The target was YhcF, a GntR-family DNA-binding transcriptional regulator from Bacillota: MIFNDNLPIYIQIMNLIKKRIVIGELKEGDKLPSVRELSTELKVNPNTIQRSYQELEREELVFTQRGMGTFVVENKEIIKDLKKNMASNIVKSFITDMKSLGFNPLEIIELINDSVKEVK

The starting nanobody, numbered sequentially rather than by an antibody scheme: QVQLQESGGGLVQPGGSLRLSCAASGRTSGIESMSWFRQAPGKEREFVAVAIWSGNRTFYADSVQGRFTVSRDDAKNTVYLQMNSLKPEDTAVYYCAIEIQLGLFNYENYWGQGTQVTVSA

All structures and effects on binding described here were predicted by a model, and none was measured in a laboratory.

## Mutant 1: positions 29, 31 and 57

With the starting nanobody as the template, the combination of S29->R and I31->L in CDR1 with R57->I in CDR2 was computed to be strongly unfavorable. The mutant could not be placed reliably on the target. In the template, S29 and the I31 backbone had hydrogen-bonded to target T96 and N89, respectively, while R57 formed salt bridges with target E55 and E59. Isoleucine cannot pair with those acids, a plausible cost, though not separable from the other mutations.

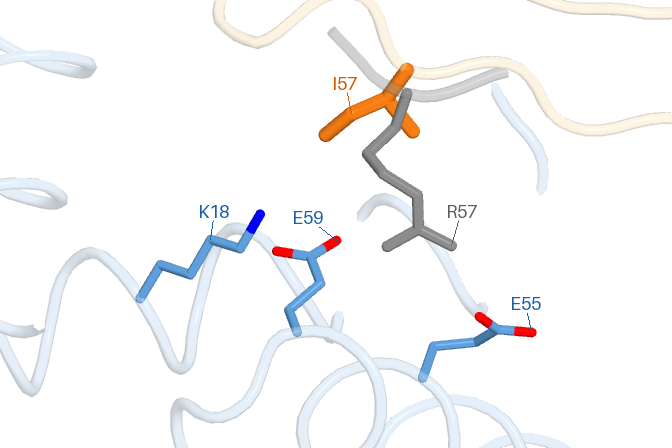
R57->I overlaid on the template's pose near target K18, E55 and E59, with the old side chain gray, the new one orange and target residues blue. Throughout, dashed lines are the polar contacts of just the one model drawn; only those that persist from model to model count as bonds in the text.

## Mutant 2: positions 99 and 101

The CDR3 mutations E99->L and Q101->P were together computed to be unfavorable. Leucine packed against target N6 and L7, which glutamate had only brushed. Proline still touched target N89, but lost glutamine's packing against target I90 and the backbone hydrogen bond to target S93. Binder Y107 also stopped packing against target K19. These losses apparently outweighed the new contact.

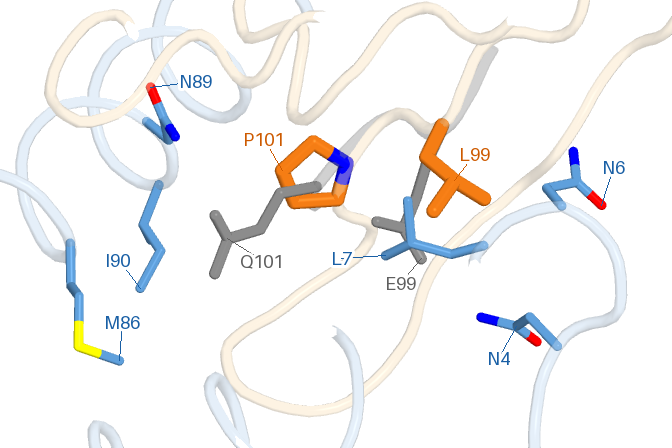
Q101->P and E99->L with target N4, N6, L7, M86, N89 and I90.

## Mutant 3: positions 50, 102 and 104

Combining V50->E in CDR2 with L102->F and L104->A in CDR3 was computed to be highly unfavorable. No dependable complex emerged. In the template, V50 had rested against target L7 and L104 against target I90, while L102 made little contact. Placing a charge beside one hydrophobic residue and withdrawing a leucine from another could each have contributed.

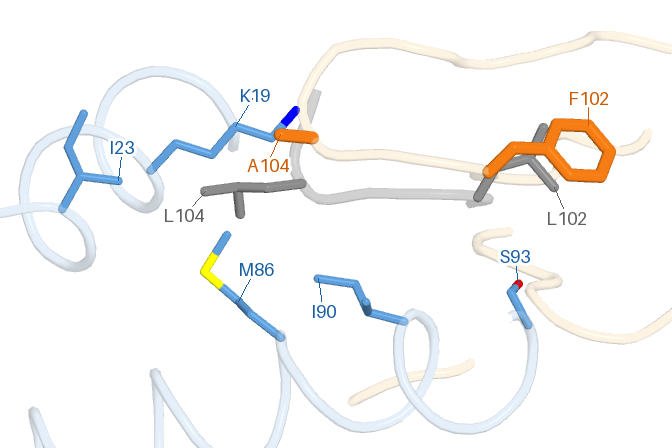
L104->A and L102->F overlaid on the template's pose, with target K19, I23, M86, I90 and S93.

## Mutant 4: positions 31, 103 and 104

This mutant carried I31->V in CDR1 and G103->D and L104->R in CDR3, and was computed to be very unfavorable. Its position on the target was uncertain. Both CDR3 positions had lain near target I90, so the new charges may have been poorly suited to that nonpolar surface.

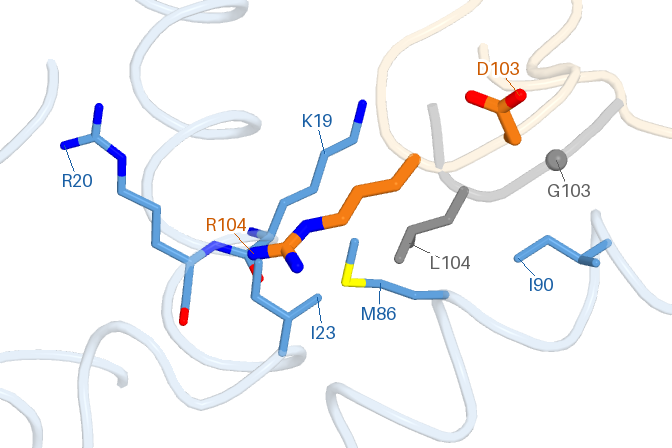
L104->R and G103->D superimposed on the template's pose, with target K19, R20, I23, M86 and I90.

## Mutant 5: positions 29, 54 and 99

One mutation in each CDR, S29->G, S54->T and E99->V, gave a mutant computed to be favorable, and it became the template. Glycine gave up serine's hydrogen bond to target T96, while nearby binder R27 gained one to target S93. T54 packed against target N89, whereas serine had only grazed target N85. V99, like the glutamate before it, hardly reached the target, and binder N109 lost its hydrogen bond to target N6. The new contacts or the removal of an acid from the interface edge may have helped, but no mutation was tested alone.

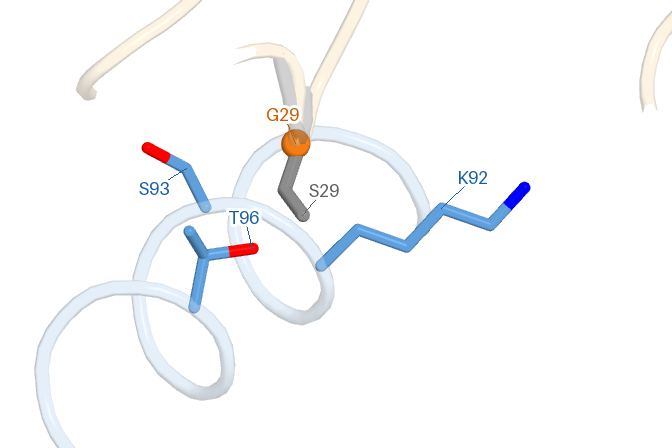
S29->G beside target K92, S93 and T96.

## Mutant 6: positions 50 and 107

V50->L in CDR2 with Y107->I in CDR3 was computed to be roughly neutral, and the template was kept. The longer leucine packed against target I11, and contacts appeared elsewhere, including binder F105 against target I23. However, I107 lacked tyrosine's hydrogen bond and packing with target K19, and the binder's I31 backbone lost its bond to target N89. Gains and losses seemed to cancel.

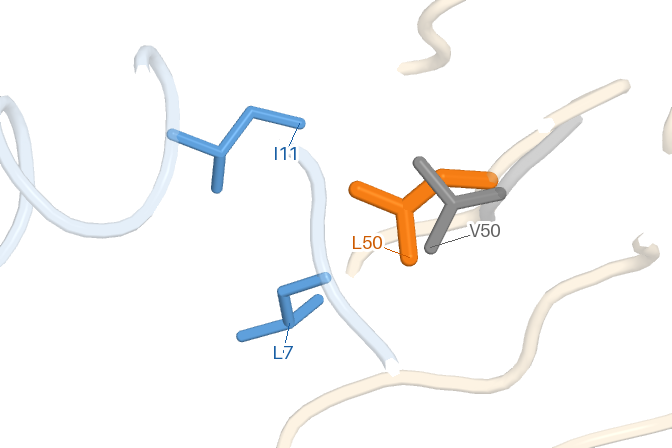
V50->L next to target L7 and I11.

## Mutant 7: positions 29 and 57

The CDR1 reversion G29->S, paired with R57->D in CDR2, was computed to be strongly unfavorable. Serine recovered its hydrogen bond to target T96, while binder R27 lost its recently gained bond to target S93. The likelier cause was D57, which replaced salt bridges to target E55 and E59 with a negative charge close to E59, turning attraction into repulsion.

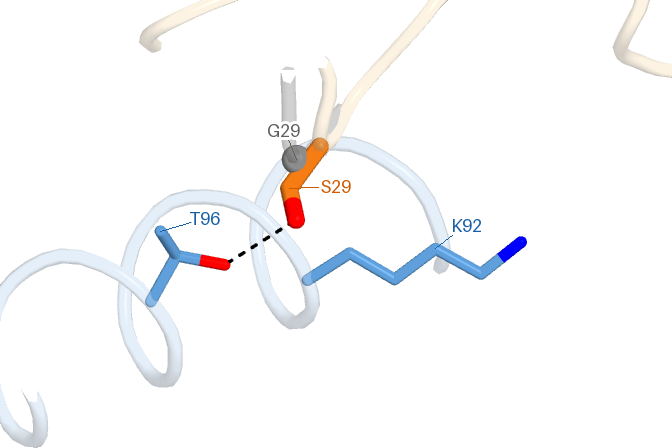
G29->S with target K92 and T96.

## Mutant 8: position 27

On its own, R27->Q in CDR1 was computed to be unfavorable. Arginine had formed a salt bridge with target D97 and hydrogen bonds with target S93. Glutamine kept the packing against target T96 and found a hydrogen bond to target S100. That neutral bond apparently could not replace what a long, positively charged side chain offered this helix.

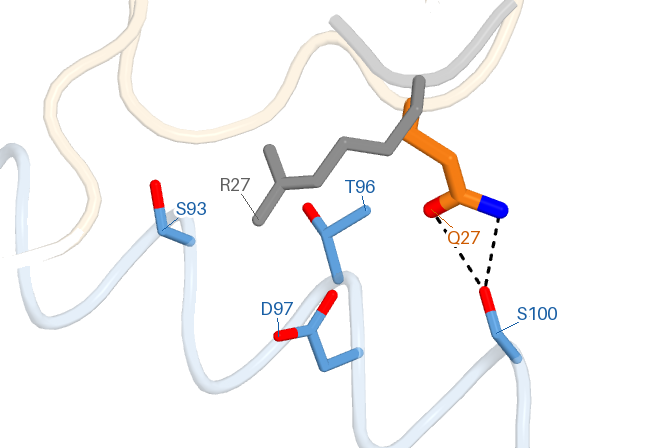
R27->Q alongside target S93, T96, D97 and S100.

## Mutant 9: positions 27, 31 and 33

Changing CDR1 with R27->F, I31->V and S33->V was computed to be highly unfavorable. The model found no trustworthy arrangement for the complex. Phenylalanine could supply neither the salt bridge to target D97 nor arginine's hydrogen bonds, which probably mattered. The valines may also have disturbed the loop, whose backbone at position 31 had bonded to target N89.

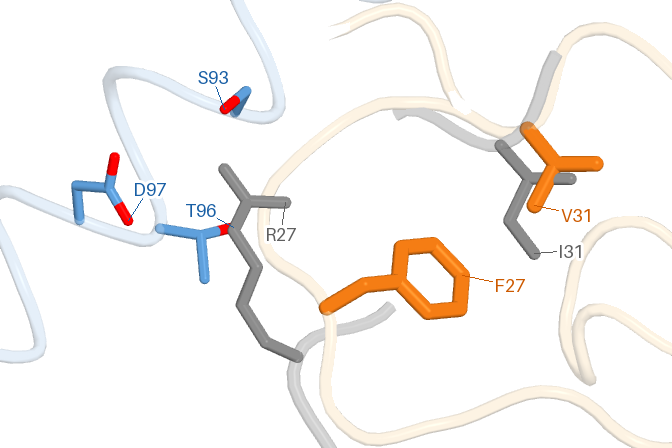
R27->F and I31->V with target S93, T96 and D97.

## Mutant 10: position 109

The single CDR3 mutation N109->L was computed to be very unfavorable. Asparagine had lain against target N6, whereas leucine met target P8 and I11 in a shifted pose. Binder framework residues F37 and F47 lost their contacts with target N6 and P8, respectively. Binder E32 gained a salt bridge to target K18 but also approached the like-charged target E59. A small polar residue at 109 thus seemed to help keep the nanobody seated on the target's N-terminal loop.

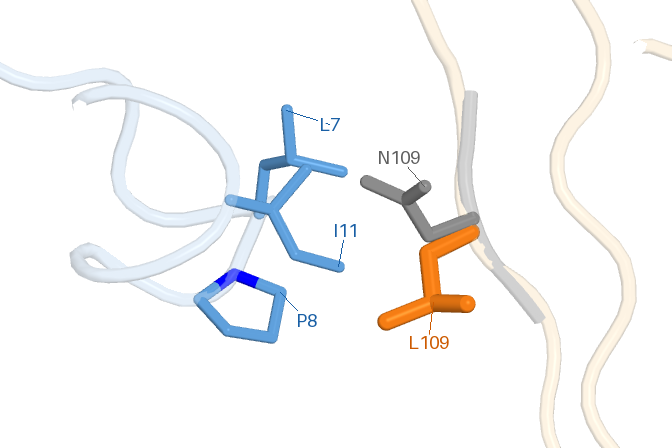
N109->L with target L7, P8 and I11, the template overlaid on the mutant's pose.

## Mutant 11: position 52

I52->M in CDR2 was computed to be favorable and was carried into the template. Isoleucine had scarcely reached target I11, but methionine packed against it. With no other mutation present, the gain belonged to this position, probably because a longer, unbranched side chain could close the gap to a hydrophobic partner.

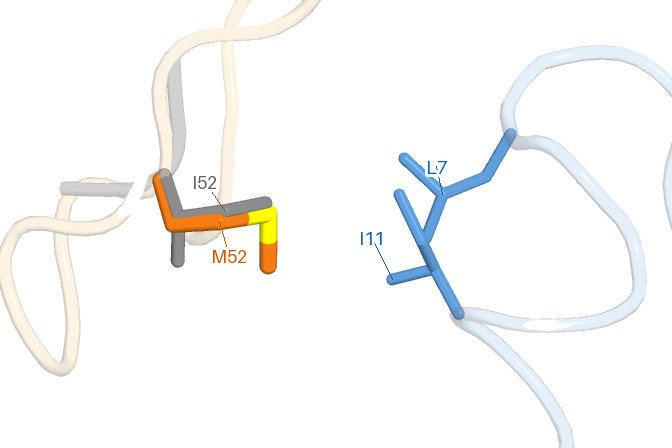
I52->M near target L7 and I11.

## Mutant 12: positions 54, 57 and 101

Together, T54->S and R57->D in CDR2 and Q101->P in CDR3 were computed to be strongly unfavorable. S54 contacted target N85 instead of N89, and D57 again traded salt bridges for a like charge near target E59. Proline kept the backbone bond to target S93 this time, but lost glutamine's hydrogen bond to target N89 and its packing against target I90. Binder F59 and Y107 also lost packing. Charge reversal was a likely contributor, since every mutant lacking R57 fared much worse, although each had other mutations too.

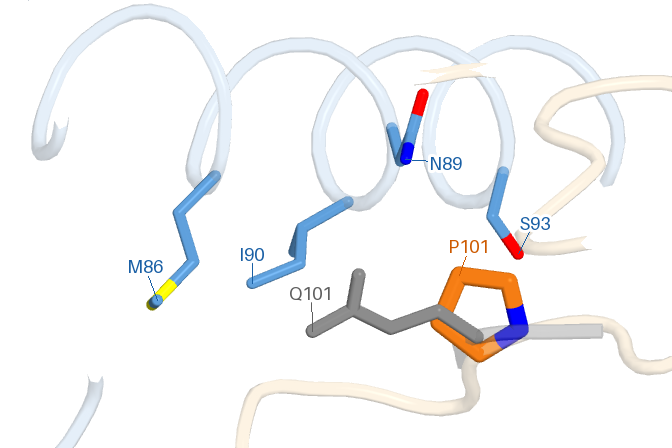
Q101->P among target M86, N89, I90 and S93.

## Mutant 13: positions 33 and 105

The pair S33->A in CDR1 and F105->W in CDR3 was computed to be favorable, and both joined the template. Position 33 remained marginally in touch with target L7. Tryptophan preserved phenylalanine's packing against target K19 and extended it to target L16, while binder N109 gained a hydrogen bond to target N4. The larger ring offered the more visible explanation, though alanine may have contributed.

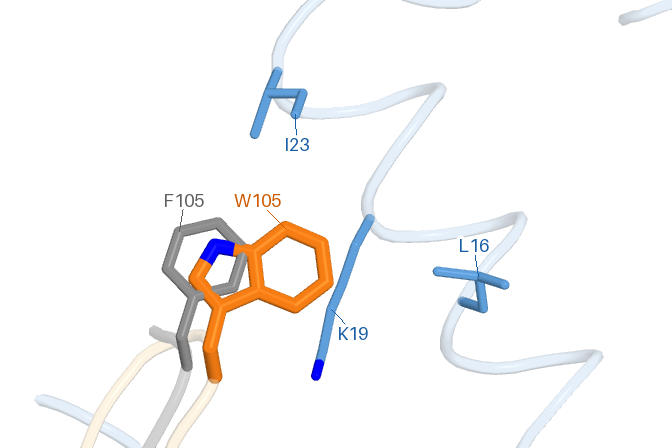
F105->W with target L16, K19 and I23.

## Mutant 14: positions 27, 52 and 98

R27->S, M52->Y and I98->L, spread across the three CDRs, were computed to be very unfavorable as a set. Serine lost arginine's salt bridge to target D97 and its bonds to target S93. Tyrosine stayed against target I11 and added a hydrogen bond to target N15, but position 98 lost its backbone bond to target N6. The binder's CDR1 backbone also exchanged bonds to target N89 for bonds to S93 and T96. Losing R27 probably explained part of the decline, as mutant 8 suggested.

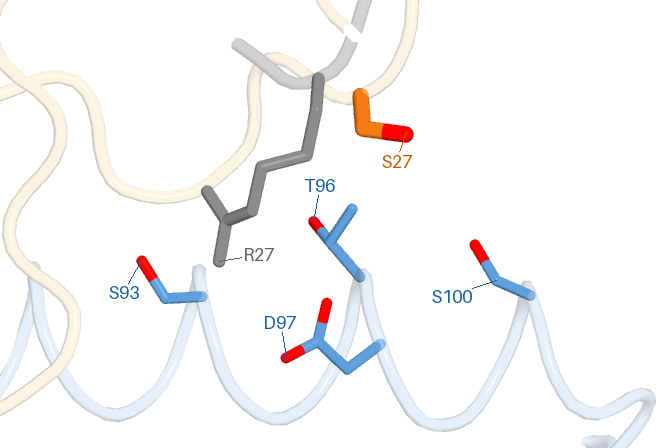
R27->S near target S93, T96, D97 and S100.

## Mutant 15: position 103

Introducing G103->L into CDR3 was computed to be unfavorable. Neither residue made much contact with target I90, so the effect appeared indirect. Binder L104 and Y107 lost their hydrogen bonds to target K19, and new contacts, such as binder W105 against target I23, did not seem to compensate. Glycine may have allowed a loop shape that leucine could not easily adopt.

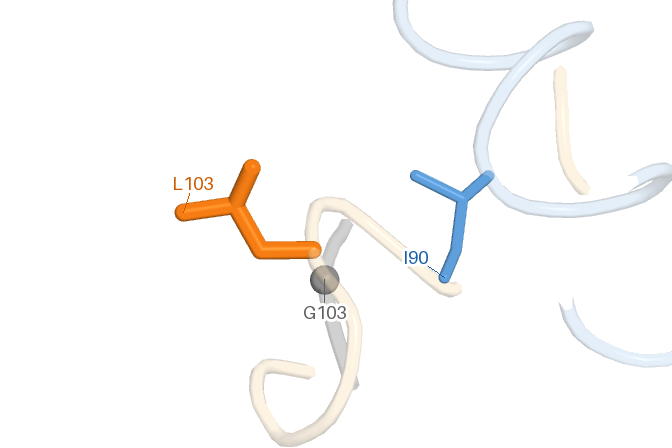
G103->L beside target I90.

## What the predictions favored

The best design was mutant 13, which carried S29->G, S33->A, I52->M, S54->T, E99->V and F105->W. It was computed to be far more favorable than the starting nanobody, with a confidently predicted interface.

Its sequence: QVQLQESGGGLVQPGGSLRLSCAASGRTGGIEAMSWFRQAPGKEREFVAVAMWTGNRTFYADSVQGRFTVSRDDAKNTVYLQMNSLKPEDTAVYYCAIVIQLGLWNYENYWGQGTQVTVSA

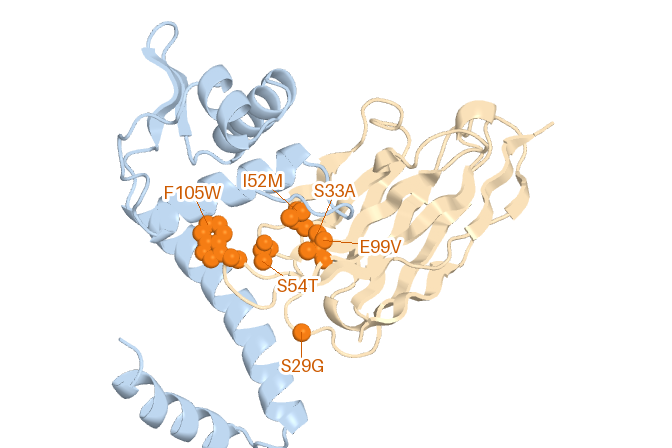
The final complex, with the target pale blue, the binder pale orange and side chains that differ from the start as orange spheres.

The predictions favored arginines at binder positions 27 and 57, facing target D97 and the target E55/E59 pair. They also favored hydrophobic side chains long enough to reach the target's helices: binder M52 and F59 against target I11, L104 against target I90, and W105 against target L16 and K19. Polar contacts complemented this packing, with binder Y107 bonding to target K19, and binder Q101 and the CDR1 backbone to target N89. The target's N-terminal loop was held by the binder's framework aromatics F37, F47 and W111, together with the small, polar N109.

Single mutations in the binder argued against removing the charge at 27, or placing leucine at 103 or 109. Combined mutations argued, less directly, against an acid at 57, proline at 101, and charged side chains facing target L7 or I90. Overall, the predictions favored modest extensions of existing packing that left the salt bridges and the pose intact.